# A minibinder against a winged helix-turn-helix regulator

The binder covers a surface that runs across the helix-turn-helix motif and onto the neighbouring hairpin, or wing, of a winged helix-turn-helix transcriptional regulator from Bacillota. The surface mixes charged and polar side chains with exposed backbone and a tryptophan on the wing.

Target: MEHVFIENAKLFKALGDPKRLKIIELLSKGEMCACKILEAFEMSQSTLSHHLKILSDCGLIKGRNEGKWIHYSLNKDNLEKIQQLLEGLNK

Starting binder, 81 residues: GQQEEDDEDLNEDVSVEGVLEQAFNFAGPGSEAYKLMDKAIKKHGKKKVAKELAKIVDDGMRKRDADKAEKKILKTAKKLV

Modelled complex:
Amino acid sequence: MEHVFIENAKLFKALGDPKRLKIIELLSKGEMCACKILEAFEMSQSTLSHHLKILSDCGLIKGRNEGKWIHYSLNKDNLEKIQQLLEGLNK
Amino acid sequence: GQQEEDDEDLNEDVSVEGVLEQAFNFAGPGSEAYKLMDKAIKKHGKKKVAKELAKIVDDGMRKRDADKAEKKILKTAKKLV
Repeated sequence: MEHVFIENAKLFKALGDPKRLKIIELLSKGEMCACKILEAFEMSQSTLSHHLKILSDCGLIKGRNEGKWIHYSLNKDNLEKIQQLLEGLNK
Repeated sequence: GQQEEDDEDLNEDVSVEGVLEQAFNFAGPGSEAYKLMDKAIKKHGKKKVAKELAKIVDDGMRKRDADKAEKKILKTAKKLV
């Protein structure tokens, strides 16, 4: 039981940041190159990569190397997991 | 609530991995730059190599000039090995 709360807290902590929520919103419109994501922010590439890693490590987004660039997309199955988690708490 | 976007989850090791991942992509698999980066990491560690490449990667991302970034990565990696 405590392990379930720890794992779920990681998901909410990943989403509990304005920049990461904006990244999720950008990717809701489709797969996007990290360079395009960076244009929406005033942060460094290394800082953006850190946020993308947080989202990727908990499974909310997926990176794909294509040519010289890294493209990111939402992992919709794991977004549904958050949806189902909240549904379970709301019962 | 409003959150400061400071160092909440910023981890230097995670930032290091992100810089290197993009640098490897600019270099391209099988390139001389790619192989030299690999060697430089084995000799100096990921943190030092990422520190040397961070600005090059950032500039390549913002200017969207992967070819220039690759050339600078190659030059830097040659000096590190």

The binder's N-terminal loop lies near target K19 and R20. Its helix 1 runs from target H50 past Q45 to the wing residues K68, W69 and I70. Helix 3 sits over target A34, C35, L38 and Q45, and helix 4 meets the wing.

All structures and binding outcomes here come from prediction, and none has been measured. Each trial makes one or more swaps in the running best and is compared with it.

## The N-terminal loop and the wing

Trial 1 is E5A, and predicted affinity rises. The glutamate, in the binder's N-terminal loop, rests against target K19, whereas the alanine has no lasting contact with the target. Losing a contact does not explain a gain, though it suggests this one is dispensable. E5A is carried forward.

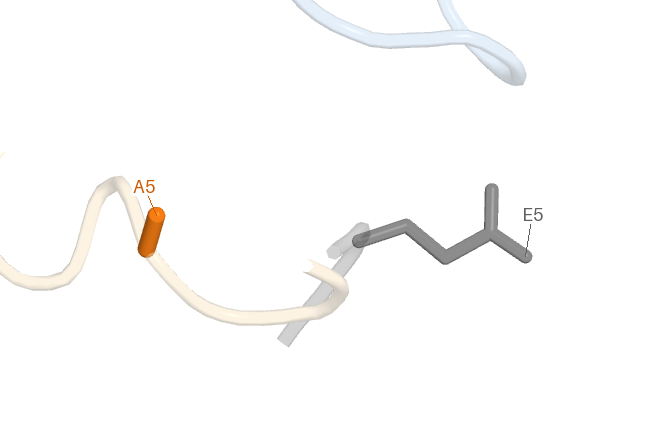
E5A, with the old binder laid onto the new pose, the old side chain gray and the new one orange; target residues, blue in the close-ups, are too distant to appear here. These views use one predicted model apiece and draw its polar contacts as dashes; only those that persist from model to model count as bonds in the text.

Trial 2, N25R in helix 1, is expected to enhance affinity. Like the asparagine, the arginine hydrogen-bonds to target N65 and lies against K68 and I70, while binder E21 loses its contact with I70. With the same partners before and after, I can only infer that the long, flexible side chain fits the wing more comfortably. R25 joins A5 in the running best.

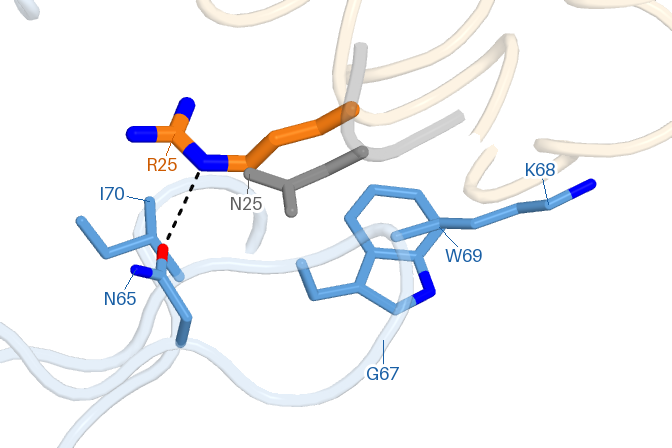
N25R beside target N65, G67, K68, W69 and I70.

In trial 3, L10Y leaves predicted affinity about the same. The leucine, in the N-terminal loop, sits against target H50 and H51. The tyrosine only grazes T47 and H50, and binder N11 loses its backbone hydrogen bond to H50. This edge of the interface seems to tolerate a looser fit, and the running best keeps its leucine.

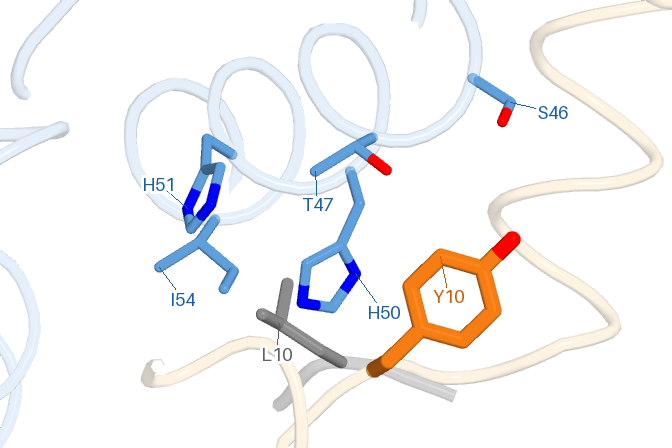
L10Y with target S46, T47, H50, H51 and I54.

Trial 4, F26Q+E70W, comes out far behind in the prediction, and the binder cannot be placed reliably on the target. In the running best, F26 in helix 1 lies against target W69 and bonds to K68 through its backbone, while E70 in helix 4 forms a salt bridge with K68. The pair removes both an aromatic partner for the tryptophan and a countercharge for the lysine. Either loss could be responsible.

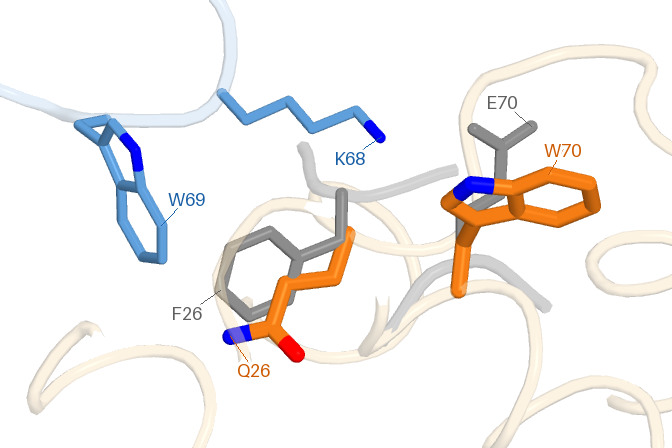
F26Q+E70W next to target K68 and W69.

## Helix 3 and the patch around target L38

With L10V+R62M in trial 5, predicted affinity falls sharply. The valine shifts the loop's contacts from target H50 and H51 to T47 and H50. In helix 3, R62 rests on target L38 and hydrogen-bonds to the backbone of M43, but methionine only brushes L38 and cannot donate that bond. Binder D58 also trades its packing against target Q45 for S44. I suspect the arginine's loss, although the pair does not isolate it.

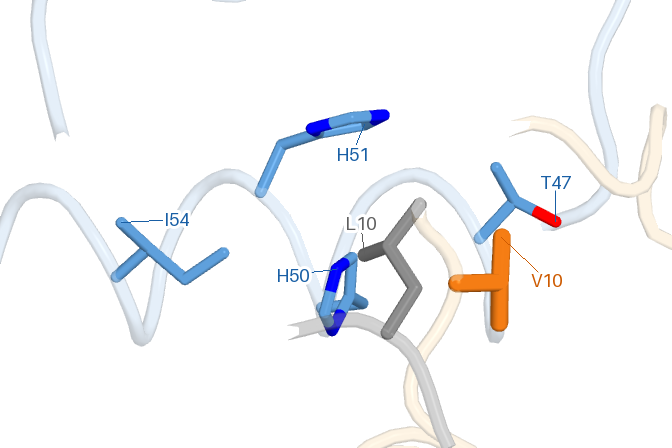
L10V with target T47, H50, H51 and I54.

Trial 6 makes the single swap M61Q, which is expected to reduce affinity greatly. From helix 3, the methionine nestles among target A34, C35, Q45 and W69. Glutamine reaches C35, L38 and Q45 but gives up A34 and W69, and the backbone bonds from binder N11 to H50 and G18 to Q45 disappear. The likely reason is that a polar amide, costly to strip of water, suits this largely nonpolar hollow poorly.

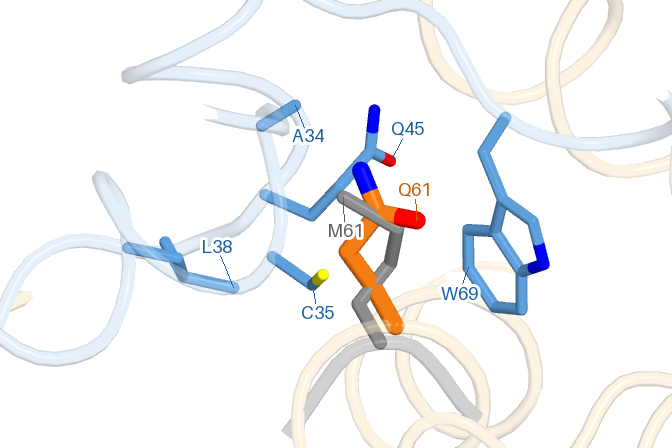
M61Q among target A34, C35, L38, Q45 and W69.

## Helices 1 and 3, from the wing to target Q45

Trial 7 is R25S, and it finishes far behind in the prediction. Serine touches target I70 but loses the arginine's contacts with N65 and K68. Binder E21 regains I70, yet F26 loses its backbone bond to K68, and L10 and N11 let go of H50. A side chain this short probably cannot span the wing, and the effect appears to reach the other end of helix 1.

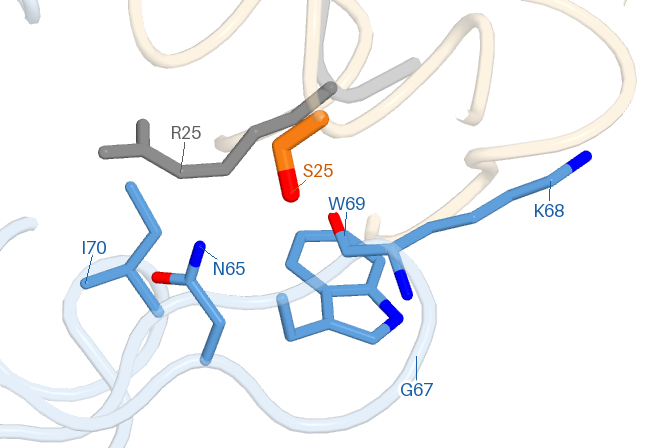
R25S beside target N65, G67, K68, W69 and I70.

In trial 8, D6M+R62M brings a steep fall in predicted affinity. Replacing D6 in the N-terminal loop removes a negative charge near target D17, which ought to be favorable, and the new methionine finds no stable partner. M62 keeps contact with target L38 but lacks the bond to the M43 backbone. Binder Q22 gains packing against Q45 as D58 loses it, while V19 leaves S46 and N11 leaves H50. R62M is again a suspect, and again it has company.

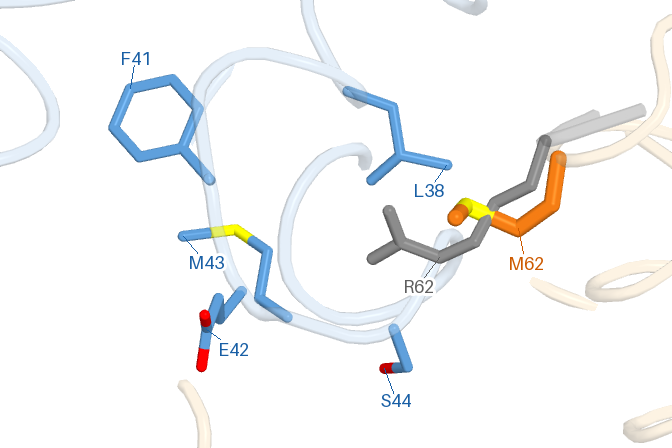
R62M with target L38, F41, E42, M43 and S44.

Trial 9, L10M+R25N, is expected to reduce affinity by a wide margin. The methionine holds target H50 but not H51, and the N11 bond to H50 is lost. The restored asparagine touches only I70, without the N65 and K68 contacts it had in the starting design. This agrees with the preference for arginine in trial 2, though L10M may share the blame.

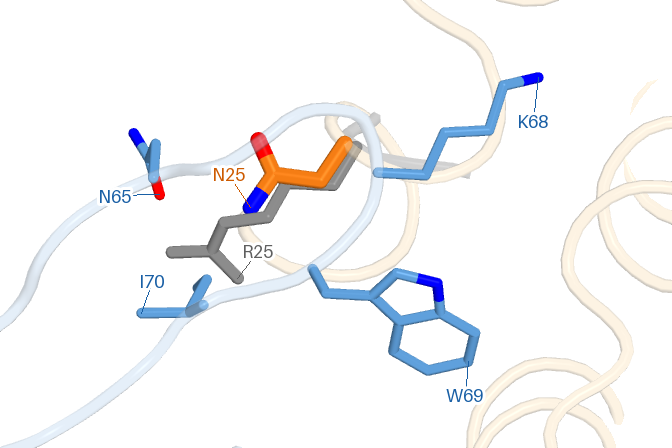
R25N against target N65, K68, W69 and I70.

Predicted affinity falls heavily in trial 10, G18S+R62M, which yields no trustworthy model of the complex. In the running best, G18 in helix 1 makes a backbone hydrogen bond to target Q45, a close approach that even a serine side chain might crowd. The arginine's bond to the M43 backbone is also impossible with methionine. The two effects cannot be separated here.

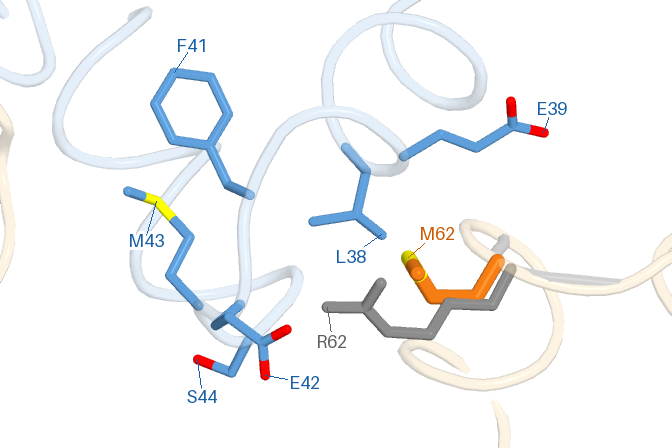
R62M, with the variant laid onto the earlier design's pose, near target L38, E39, F41, E42, M43 and S44.

Trial 11, V19I+D67S, comes out about level in the prediction. Isoleucine in helix 1 meets target S46 just as valine does. Serine in helix 4 gives up the aspartate's salt bridge with target K68, and the N11 bond to H50 goes too. The bridge may be expendable because binder E70 also pairs with K68, or the swaps may offset each other. Neither is kept.

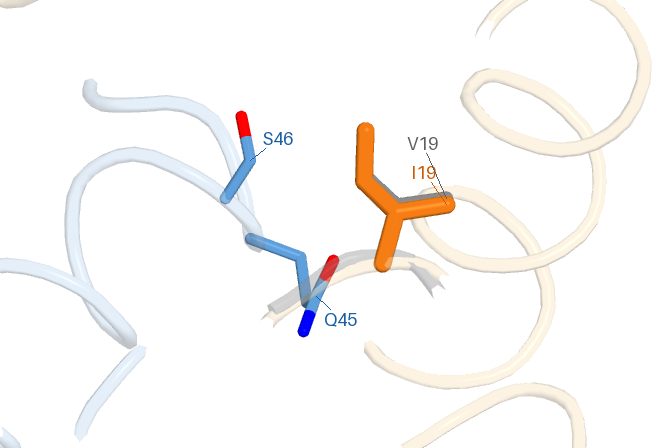
V19I next to target Q45 and S46.

## Around target K68, W69 and C35

Trial 12 combines Q22K+A66F and lands far behind in the prediction, with no dependable placement of the binder. In the running best, Q22 in helix 1 hydrogen-bonds to the backbone of target K68, and A66 in helix 4 sits against K68 and W69. Lysine would bring a positive charge toward K68, and phenylalanine would need much more room than a methyl group. Either could unseat the wing.

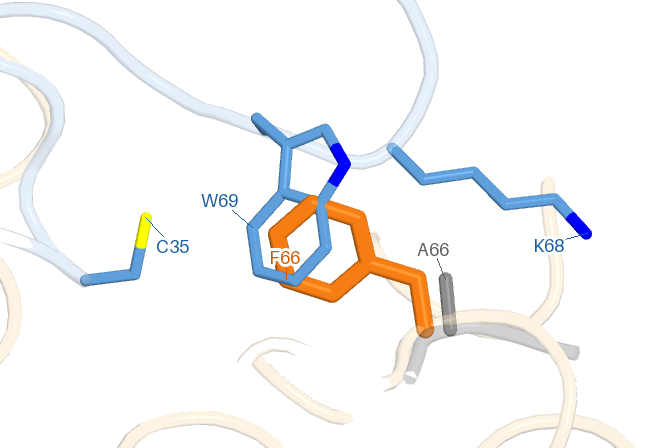
A66F, with the variant laid onto the earlier design's pose, near target C35, K68 and W69.

Trial 13 is F26W, and predicted affinity drops a long way. Locally the tryptophan looks good: it keeps the backbone bond to target K68 and the contact with W69, and adds packing against K68 and a bond to its backbone. Elsewhere, binder R25 loses N65, V19 loses S46 and N11 loses H50. The larger ring may shift helix 1, so that extra contacts at one position cost fit along the rest.

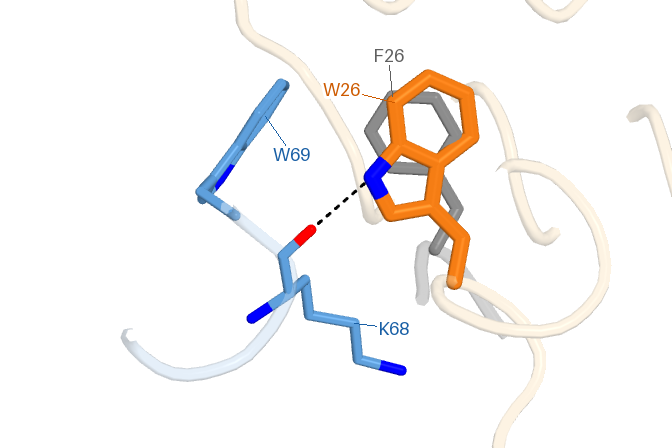
F26W against target K68 and W69.

In trial 14, S15L+R64K is expected to enhance affinity. S15 in helix 1 only skims target S46 and H50, whereas leucine settles against S46 and T47. In the loop after helix 3, lysine keeps the arginine's contact with target C35 and salt bridge with E39, but no longer sits close to the like charge of K36. Better packing and less repulsion are both plausible causes.

Binder Q22 also gains contact with target Q45, and D58 with S44. The N11 bond to H50, the V19 packing on S46 and the R25 bond to N65 are lost, so none of these seems essential by itself, which tempers my reading of F26W. Both swaps enter the running best.

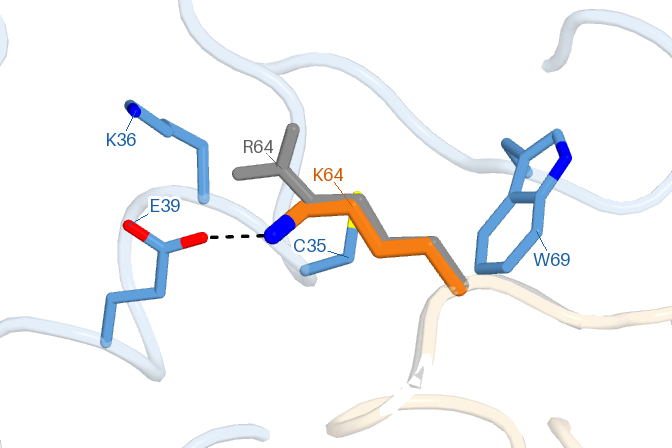
R64K with target C35, K36, E39 and W69.

## The stretch from target S44 to S46

With V19L in trial 15, predicted affinity falls. Valine and leucine alike make only glancing contact with target Q45 and S46, and binder R25 even recovers its bond to N65. The contacts do not account for the decline. Since isoleucine was tolerated alongside D67S, a side chain that branches close to the backbone may fit better here.

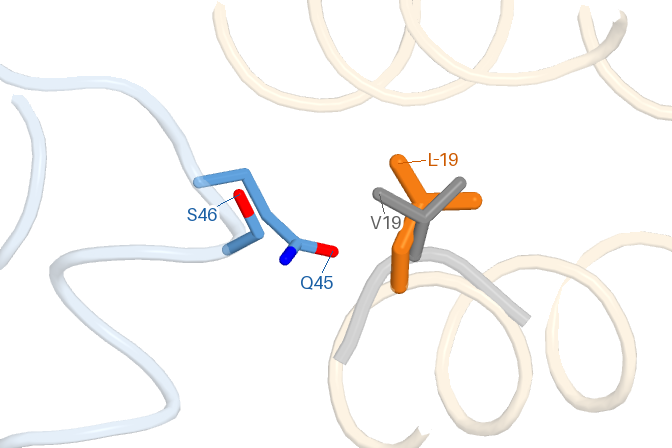
V19L next to target Q45 and S46.

Trial 16, D58S, comes out behind in the prediction. The aspartate in helix 3 lies against target S44 and hydrogen-bonds to the backbone of Q45, at the start of a target helix, where exposed amide groups often welcome a carboxylate. Serine, shorter and neutral, hardly reaches Q45. Binder L15 also loses T47 and Q22 loses Q45, suggesting that D58 steadies this whole region.

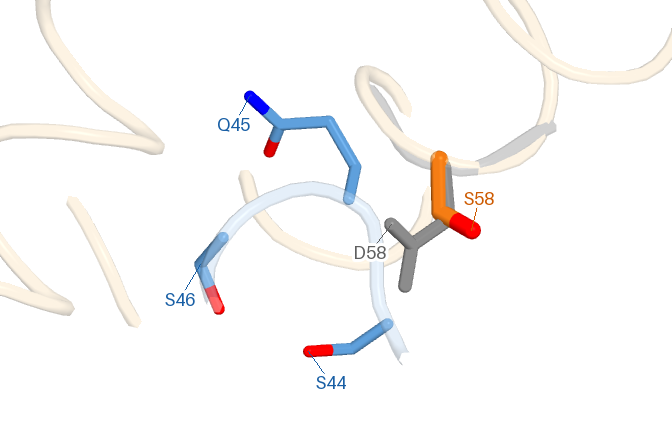
D58S with target S44, Q45 and S46.

## The wing, from helices 4 and 1

Trial 17, E8W+A66R, is expected to reduce affinity substantially. Position 8 in the N-terminal loop makes no persistent target contact as either residue. R66 touches target K68 and W69 as alanine does, but binder D67 loses its salt bridge to K68. A bulky positive residue beside that lysine is the likelier culprit, although an indirect effect of E8W cannot be excluded.

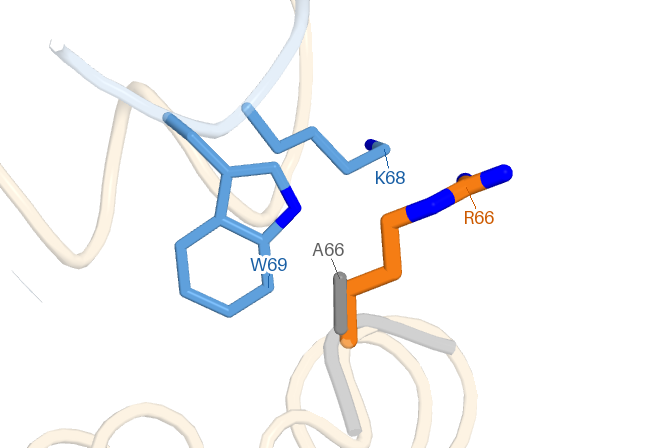
A66R against target K68 and W69.

Trial 18 is R25Q, and predicted affinity goes down. Glutamine preserves the arginine's packing against target K68, W69 and I70 and adds hydrogen bonds to the backbone of G67 and W69. However, binder Q22 loses its bond to the K68 backbone, and D58 loses contact with S44. As with asparagine and serine, a shorter, neutral residue seems to seat helix 1 less well, even when it finds hydrogen bonds.

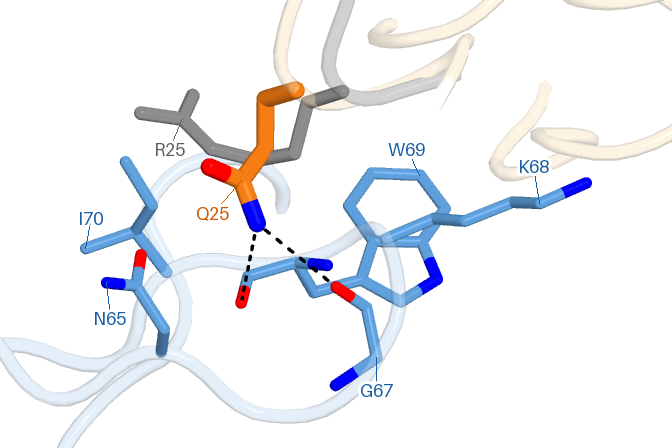
R25Q beside target N65, G67, K68, W69 and I70.

## What this target wants from a binder

The overall best is the design from trial 14, carrying E5A+S15L+N25R+R64K. It comes out far ahead of the start in the prediction, and its interface is modelled with confidence.

Best design: GQQEADDEDLNEDVLVEGVLEQAFRFAGPGSEAYKLMDKAIKKHGKKKVAKELAKIVDDGMRKKDADKAEKKILKTAKKLV

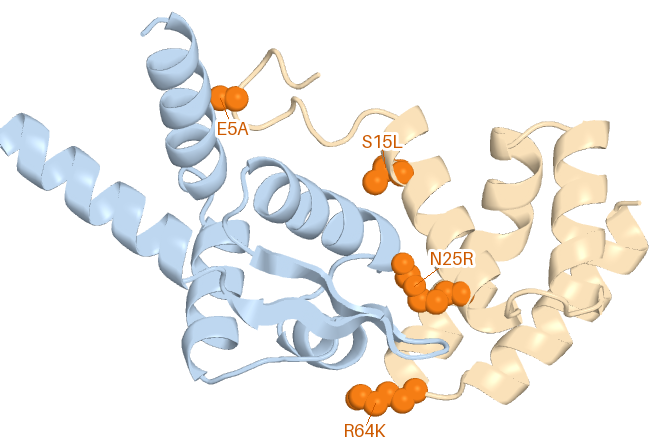
The whole final complex, with the target pale blue, the binder pale orange and the side chains that differ from the start as orange spheres.

At the wing, the predictions favor a long arginine at binder position 25, lying across target K68, W69 and I70, and phenylalanine rather than tryptophan at 26. In helix 3 they favor methionine at 61 for the hollow between target A34, C35, Q45 and W69, and aspartate at 58 for the Q45 backbone. Single swaps support each of these choices, as they do alanine over glutamate at 5 and valine over leucine at 19.

Other preferences rest on paired swaps. R62, which in the best design bonds to the backbone of target L38, F41 and M43, looks worth keeping, since every variant with methionine there falls far behind in the prediction. So do the small G18 and A66, and Q22 and E70, which engage target K68. Leucine at 15 against target S46 and T47 and lysine at 64 beside E39 are favored together.

The predictions argue against putting a polar amide at 61, shortening 25 or 58, and adding bulk or positive charge at 66. Extra local contacts are an unreliable guide, as F26W and R25Q show, because what seems to count is how the whole binder sits across the helices and the wing.